Antibody Fv design against the ribonuclease P protein component

A surface crowded with arginine poses an awkward chemical problem. Each arginine offers a positive charge, several hydrogen-bond donors and a long flank that can pack against other side chains, but it must shed water to make any of these contacts. The site studied here, on the ribonuclease P protein component from Gammaproteobacteria, mixed such arginines with small polar residues and a few hydrophobic ones. All structures and effects on binding came from computational prediction, and none was measured.

Target sequence: MSPKSGENAPCRFPKTARLGTAADFRRVFARPVRSTDDYFTVQALSGHAGRARLGLAIAKRHVRRAVDRNRLKRIAREVFRHEQMRLAGIDFVVSARAPAATAQRQILAESLRQHFERLHGRIDRTDPQARRGARTSQPR

Starting antibody Fv: VH: QVQLQQPGTDLVKPGASVKLSCKASGYDLEYSNFHWVKQRPGQGLEWIGNINLEYGFTNQNEKFKNKATLTVDKSSSTAYMHLSSLTSEDSAVYYCAIQGIDDYYWGQGTTLTVSS VL: DIVMTQSQKFMSTSVGDRVSVTCKASQNIGKNVAWYQQKPGQSPKALIYSAKSRHSGVPDRFTGSGSGTDFTLTISDVQSEDLTEYFCEQYLDAPFTFGGGTKLEIK

This is the structural model for those sequences.
């Protein structure tokens, strides 16, 4: 097991980073932006709080074995924990599709990172004109 | 691309009930949400509620709690809104809208007229 | 309920101009704002979601801005087909609510 880097608190997954109630899930499900691939459907909506939150909706009808669902939940939490600072202000719900049950961890993790980044871009989208004008100044 | 089909008009008597339909066609409908919106002549838009196609979960405007009941038929990708105890206040255009993956699509609307 | 206010019911503009339609929320709604266009006798058409993001196929002359309580839809290089009505909507919390609308008219 690789040791964590020296970043302690930002990588934690506290209770306030969890989508906690049925009402929270219904709010995200009502008017989300969505991203899907072979492994996951991820839904996102700007939240009330400043920190990102993660909900997991991995249904038995899509992933039959509990051990597989728990594995997918652990992978999703781990990826989210490392992305959380960049995703501030957004609530996410991760749902799994059947091929996720047997896919390698690295493939699943990359799929989730892509979903989080894509959805973040749609919600925090900047004016294309403004983005083209951005550049790095030489430091002094 | 997603398309929504709604009946164009419906005429009903006060006190009756009506069931409005909204059929979605296209791809990637699995996690879609149907929304219902009321627009009376010359007035703004009023959200009635939504229903999730896959799970049947609803959120609803409390104003319509005893007026509108939302249901969905997954096999036909059709959302229904049942309106009861109709009065002239219920005469309006009723739109359905569906949340797609990249877009938000509106139906053509059903014009409901409640008249004696 | 969260009230969405579009203070200008009518705005005059000319083809080629830049016009801004404003919408104010009664409380902080973050970025949970959509903008719609509605032509007479037609259903609304979605333009903007998440305050700033354009829906697929929406011309880049439509720009959304704002966060919190104050939101703006800006139309640059106004075209004749843009002279119609615009609504904002909040979708932070149910019931979702719409602004009263702003009609753009030729000068």
């Amino acid at each position: 097991m690789s040791p964590k880097s020296g970043e302690n608190a930002p990588c934690r997954f506290p209770k306030t980073a969890r989508l906690g109630t049925a009402a929270d899930f219904r709010r995200v499900f009502a008017r989300p932006v969505r991203s899907t691939d072979d492994y996951f459907t991820v839904q996102a909506l700007s939240g009330h709080a400043g920190r990102a939150r993660l909900g997991l909706a991995i249904a038995k009808r899509h992933v039959r074995r509990a051990v597989d669902r728990n594995r997918l939940k652990r992978i999703a939490r781990e990826v989210f924990r490392h992305e959380q600072m960049r995703l501030a202000g957004i609530d996410f719900v991760v749902s799994a599709r059947a091929p996720a049950a047997t896919a390698q961890r690295q493939i699943l993790a990359e799929s989730l990172r892509q979903h989080f980044e894509r959805l973040h871009g749609r919600i925090d989208r900047t004016d294309p004109q403004a983005r083209r004008g951005a550049r790095t100044s030489q430091p002094r | 691309q997603v398309q929504l089909q709604q009946p164009g008009t419906d005429l009903v008597k006060p006190g009756a009930s009506v069931k409005l339909s909204c059929k979605a066609s296209g791809y990637d409908l699995e996690y879609s949400n149907f929304h219902w919106v009321k627009q009376r002549p010359g007035q703004g838009l009023e959200w009635i509620g939504n229903i999730n196609l896959e799970y049947g979960f609803t959120n609803q405007n409390e104003k319509f709690k005893n007026k509108a009941t939302l249901t969905v038929d997954k096999s036909s990708s059709t959302a229904y809104m049942h309106l009861s105890s109709l009065t002239s206040e219920d005469s309006a255009v009723y739109y359905c809208a569906i949340q797609g993956i990249d877009d938000y699509y509106w139906g053509q609307g059903t014009t409901l007229t409640v008249s004696s | 309920d969260i009230v969405m206010t579009q203070s200008q019911k009518f705005m005059s503009t000319s083809v080629g101009d830049r016009v801004s339609v404003t919408c104010k929320a009664s409380q902080n709604i973050g970025k949970n704002v959509a903008w719609y266009q509605q032509k007479p006798g037609q259903s609304p058409k979605a333009l903007i979601y998440s305050a700033k993001s354009r829906h697929s196929g929406v011309p880049d002359r439509f720009t959304g801005s704002g966060s919190g309580t104050d939101f703006t839809l800006t139309i640059s290089d106004v075209q004749s087909e843009d002279l119609t009505e615009y609504f904002c909507e909040q979708y932070l919390d149910a019931p979702f609510t719409f602004g009263g609308g702003t009609k753009l008219e030729i000068k």

Residues were numbered sequentially along each chain, without an antibody numbering scheme. A script chose the substitutions, and each candidate was compared with the baseline, meaning the best design up to that point.

1. Light-chain Tyr49Phe removed the hydroxyl from a framework residue that packed against target Val33 and Arg122. Predicted binding was essentially unchanged, and the baseline stayed. Phe49 kept the Val33 contact but lost the one with Arg122, while heavy-chain Ser32 gained a hydrogen bond to target Arg34. The hydroxyl appeared to be dispensable.

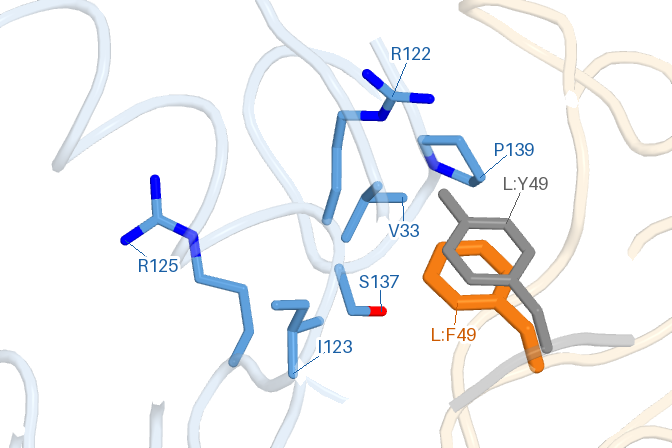
Light-chain Tyr49Phe near target Val33, Arg122, Ile123 and Arg125, with the old side chain in gray, the new one in orange and target residues in blue. In every panel, a dashed line is a polar contact in that particular model; the description keeps to bonds found in a majority of the models.

2. Light-chain Asn32Ile replaced a CDR-L1 residue that lay against target Ser46 and hydrogen-bonded to its backbone. The result was a predicted loss, and the substitution was dropped. Ile32 found no stable contact with the target. Its hydrocarbon side chain could not reproduce the amide's hydrogen bond, which probably mattered more than the new bonds from heavy-chain Tyr31 and Tyr55 to the target backbone.

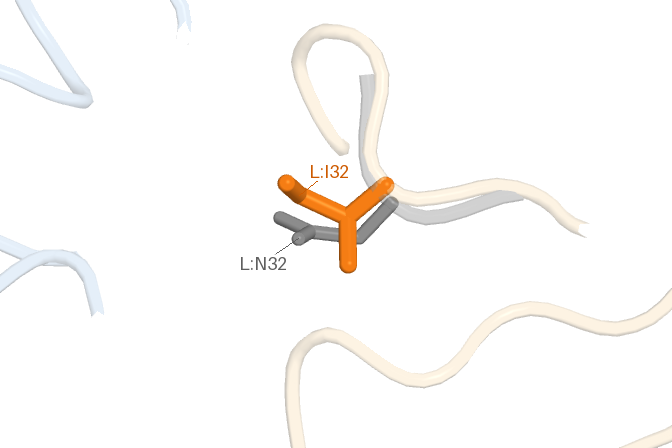
Light-chain Asn32Ile, with the old binder overlaid on the new pose and no target residue near enough to be drawn.

3. Light-chain Tyr49Asp put a short acidic side chain in place of the ring that rested on target Val33 and Arg122. It was predicted to diminish binding, so Tyr49 remained. Asp49 only grazed target Arg31 and Arg122 and formed no salt bridge, although the heavy chain picked up a few contacts. The likely lesson was that nearby arginines do not justify a carboxylate that gives up packing without pairing with them.

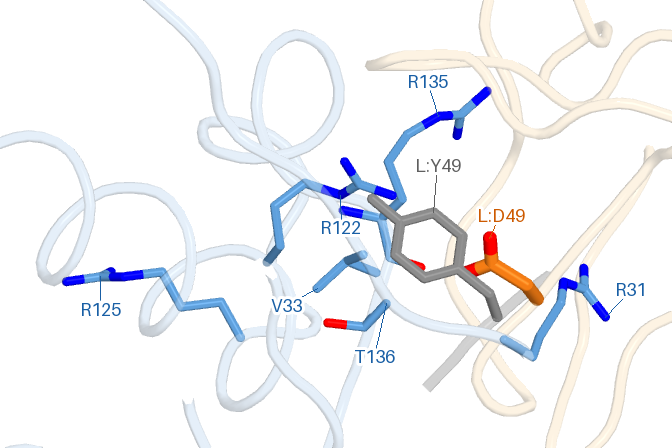
Light-chain Tyr49Asp with target residues including Arg31, Val33, Arg122 and Arg125.

4. Light-chain Lys52Tyr exchanged a CDR-L2 lysine that had only brushed target Arg125. The prediction showed neither gain nor loss, and the baseline was retained. Tyr52 packed against target Arg125 and Thr126. Removing a positive charge beside an arginine is reasonable chemistry, but this peripheral contact seemed to contribute little.

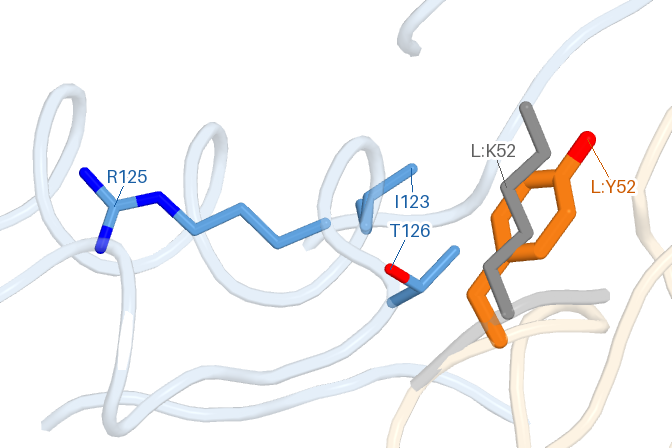
Light-chain Lys52Tyr beside target Ile123, Arg125 and Thr126.

5. Light-chain Gly30Val added a side chain at a CDR-L1 position that had no consistent contact with the target. This was predicted to boost binding, and the candidate became the baseline. Val30 packed against Gly47 in a target loop, and the neighboring light-chain Lys31 gained packing with target Ile123. A small branched side chain plausibly filled unused space next to the target glycine, and it may also have made the antibody loop less flexible.

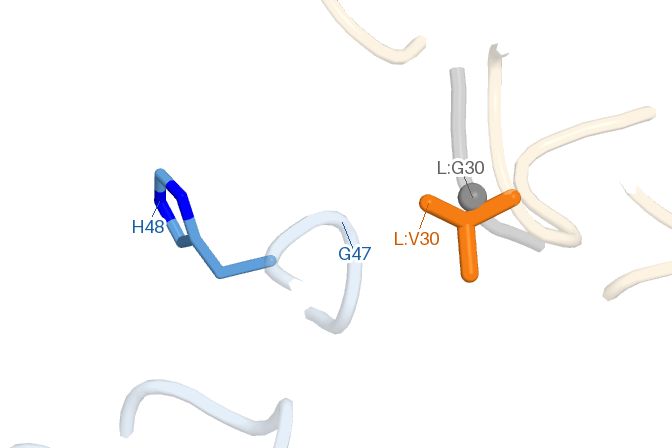
Light-chain Gly30Val next to target Gly47 and His48.

6. Light-chain Tyr49His placed a smaller, more polar ring at the position that contacted target Val33 and Arg122. Predicted binding held level, and the substitution was not adopted. His49 packed on Arg122 alone, while light-chain Leu92 reached target His48 and heavy-chain Tyr55 reached target Phe29. Tyrosine, phenylalanine and histidine thus performed alike where aspartate had fallen short, suggesting that a ring able to pack against at least one of the two partners was enough.

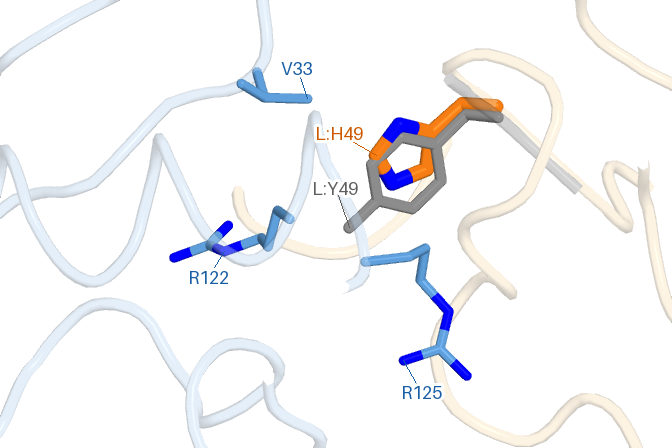
Light-chain Tyr49His with target Val33, Arg122 and Arg125.

7. Heavy-chain Phe57Leu altered a CDR-H2 residue that lay against Arg26 and Phe29 on a target helix. There was no appreciable change in predicted binding, so Phe57 stayed. Leu57 maintained both contacts, and heavy-chain Tyr55 again settled against Phe29. Hydrophobic bulk apparently served here whether or not it was aromatic.

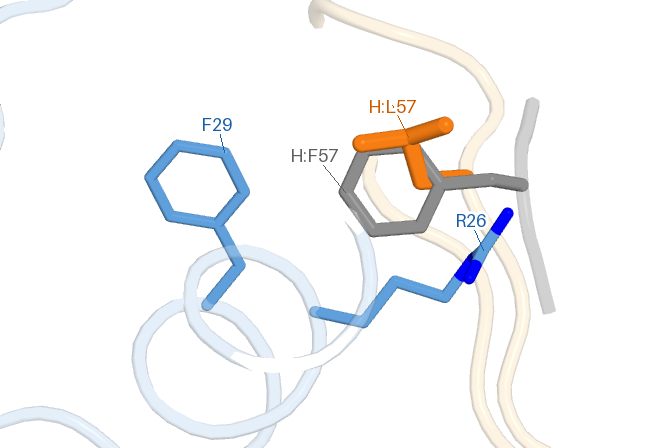
Heavy-chain Phe57Leu against target Arg26 and Phe29.

8. Heavy-chain Tyr31Leu replaced a CDR-H1 residue that packed on target Arg34, Thr41 and Ser95 and made a backbone hydrogen bond with Arg34. The candidate was predicted to bind about as well as the baseline and was set aside. Leu31 retained only the Thr41 packing, while heavy-chain Tyr55 gained contact with target Phe29. The contacts did not readily explain why so much could be given up at no evident cost.

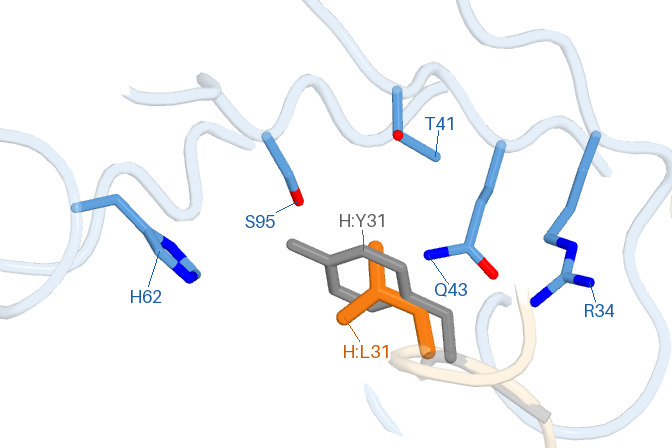
Heavy-chain Tyr31Leu among target Arg34, Thr41, Gln43, His62 and Ser95.

9. Heavy-chain Tyr31Phe took just the hydroxyl from the same tyrosine, which faced target Arg34, Thr41 and Ser95. The predicted effect was neutral, leaving the baseline in place. Phe31 preserved the backbone hydrogen bond with Arg34 and the packing on Thr41 and Ser95. Together with the leucine result, this suggested a tolerant position, where packing on Thr41 was the one contact shared by all three side chains.

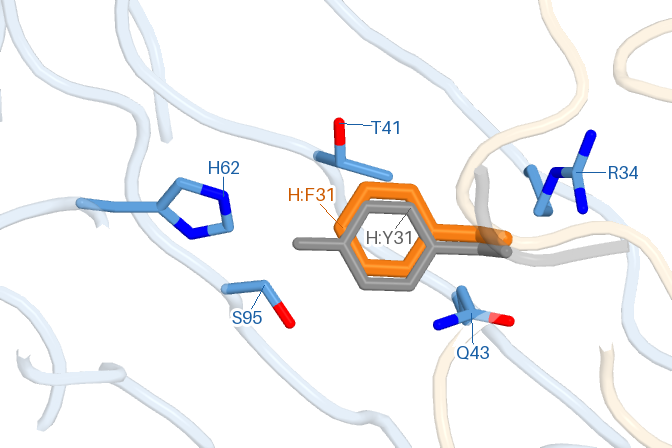
Heavy-chain Tyr31Phe among target Arg34, Thr41, Gln43, His62 and Ser95.

10. Light-chain Asn32Phe introduced a ring where the asparagine hydrogen-bonded to both the backbone and the side chain of target Ser46. A large predicted loss followed, and Asn32 was kept. Phe32 made only glancing contact with Ser46, and the binding pose shifted. Light-chain Lys31 lost its salt bridge to target Asp124 and its packing on Ile123, and heavy-chain Gln99 lost a hydrogen bond to target Arg31. New contacts from heavy-chain Glu30 and Tyr31 did not compensate. Like isoleucine, phenylalanine could not supply the hydrogen bonding to Ser46, and its greater bulk probably also displaced the surrounding interface.

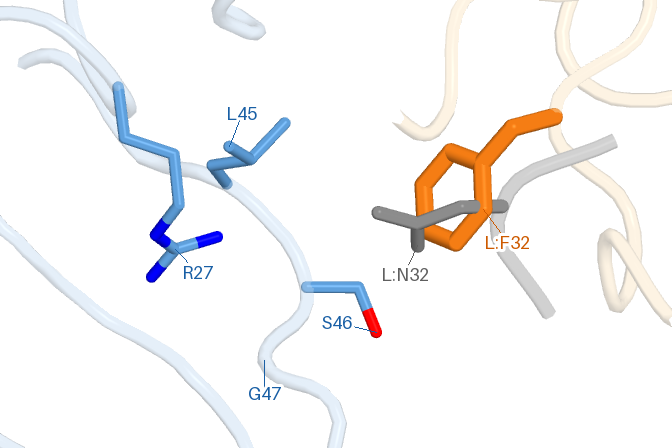
Light-chain Asn32Phe with target Arg27, Leu45, Ser46 and Gly47.

11. Heavy-chain Tyr55His changed a CDR-H2 residue that was only marginally in contact with target Arg61. Predicted binding stayed much the same, and the substitution was not carried forward. His55 packed on target Phe29. Tyr55 had made that contact in several other neutral candidates, so it was probably of little value by itself.

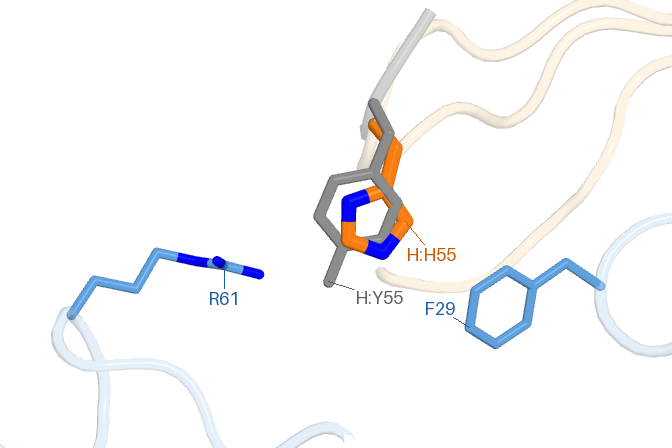
Heavy-chain Tyr55His with target Phe29 and Arg61.

12. Heavy-chain Thr58Gly removed a CDR-H2 side chain at a position that scarcely reached target Arg26. It made no real difference to predicted binding, and the baseline stood. Gly58 was similarly remote from Arg26, while heavy-chain Tyr31 gained a hydrogen bond to target His62 and heavy-chain Tyr55 packed on target Phe29. The threonine side chain seemed to play little part in the interface.

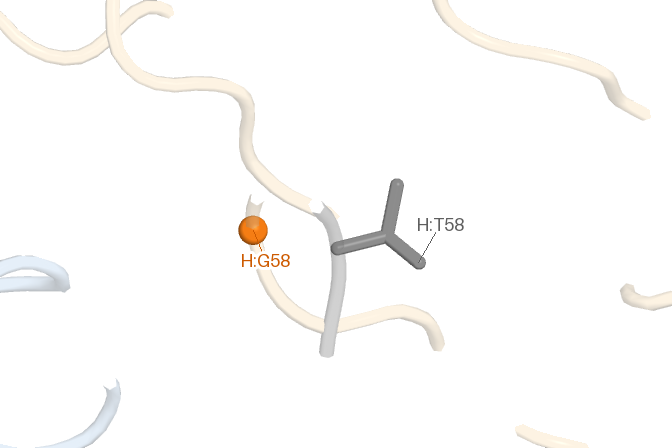
Heavy-chain Thr58Gly, with no target residue near enough to be drawn.

13. Heavy-chain Asn33Thr swapped a CDR-H1 amide, hydrogen-bonded to the backbone of target Phe29, for a shorter side chain bearing a hydroxyl and a methyl group. It produced a predicted gain and joined light-chain Val30 in the baseline. Thr33 kept the hydrogen bond and also packed on target Ala30. Elsewhere, heavy-chain Asp28 and Ile101 gained contact with target Thr36, and heavy-chain Tyr55 with Phe29. Threonine may have fitted more snugly against the helix while still satisfying its backbone, although the Ala30 contact was an uncertain explanation, since asparagine had also made it in the starting design.

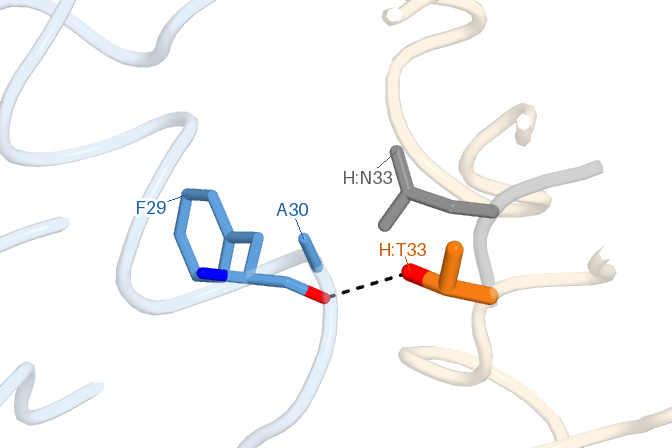
Heavy-chain Asn33Thr against target Phe29 and Ala30.

14. Light-chain Leu92Asp placed an acidic side chain at a CDR-L3 position that had packed on target Gly47. The substitution was predicted to boost binding and entered the baseline. Asp92 formed a salt bridge and a backbone hydrogen bond with target Arg27, and it both hydrogen-bonded to and packed against target His48. Nearby, light-chain Val30 gained packing on target Ser46 and His48, and light-chain Asn32 on target Leu45. In exchange, heavy-chain Gln99 lost its contacts with target Pro32, and heavy-chain Asp102 lost a salt bridge to target Arg122. Unlike the aspartate at light-chain position 49, this one reached specific polar partners, which likely outweighed those losses.

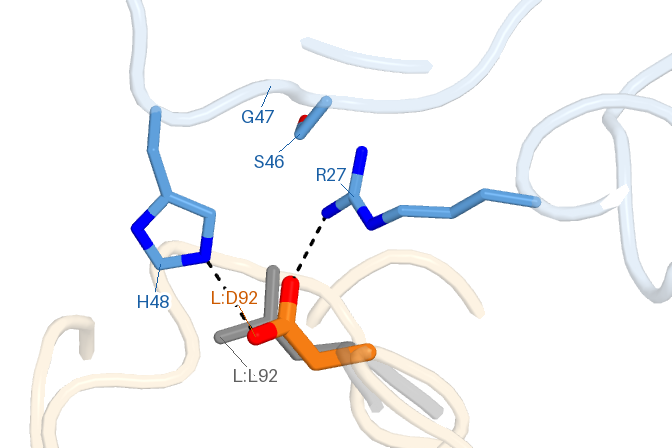
Light-chain Leu92Asp with target Arg27, Ser46, Gly47 and His48.

The best design combined light-chain Gly30Val/Leu92Asp with heavy-chain Asn33Thr. It showed a large predicted gain over the starting antibody, and its interface was modelled with confidence.

Final antibody Fv: VH: QVQLQQPGTDLVKPGASVKLSCKASGYDLEYSTFHWVKQRPGQGLEWIGNINLEYGFTNQNEKFKNKATLTVDKSSSTAYMHLSSLTSEDSAVYYCAIQGIDDYYWGQGTTLTVSS VL: DIVMTQSQKFMSTSVGDRVSVTCKASQNIVKNVAWYQQKPGQSPKALIYSAKSRHSGVPDRFTGSGSGTDFTLTISDVQSEDLTEYFCEQYDDAPFTFGGGTKLEIK

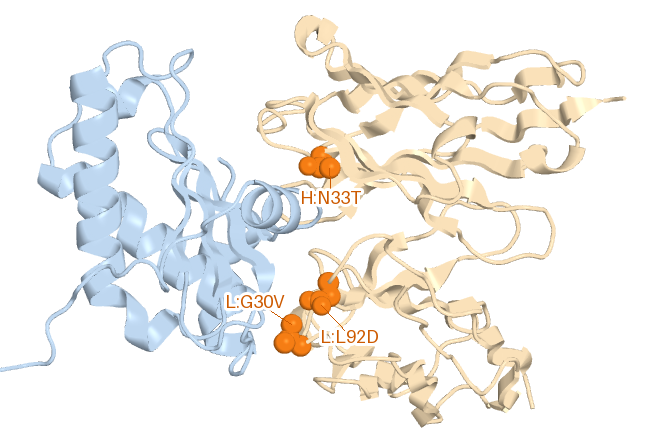
The final complex, with the target in pale blue, the antibody in pale orange and the side chains that differ from the start as orange spheres.

Overall, the predictions favored compact side chains matched to particular target groups. Along the target stretch from Leu45 to His48, they favored a small hydrophobic residue at light-chain position 30, a hydrogen-bonding asparagine at 32 for Ser46, and an aspartate at 92 that engaged both His48 and Arg27. At heavy-chain position 33, they preferred threonine bonded to the backbone of target Phe29. Light-chain position 49 appeared to need a ring near target Val33 and Arg122, whereas heavy-chain positions 31 and 57 accepted either aromatic or aliphatic bulk.

Other parts of the modelled interface were never varied, so their importance remained an inference. Target Arg31 was held by light-chain Glu89, Tyr36 and Tyr91 and by heavy-chain Gln99 and Tyr104. Target Arg34 hydrogen-bonded with heavy-chain Asp28, Ser32 and Gln99, and salt bridges joined heavy-chain Glu54 to target Arg61 and light-chain Lys31 to target Asp124. The predictions argued against hydrophobic replacements for light-chain Asn32, especially a bulky one, and against trading a packed ring for an acid that has no partner within reach.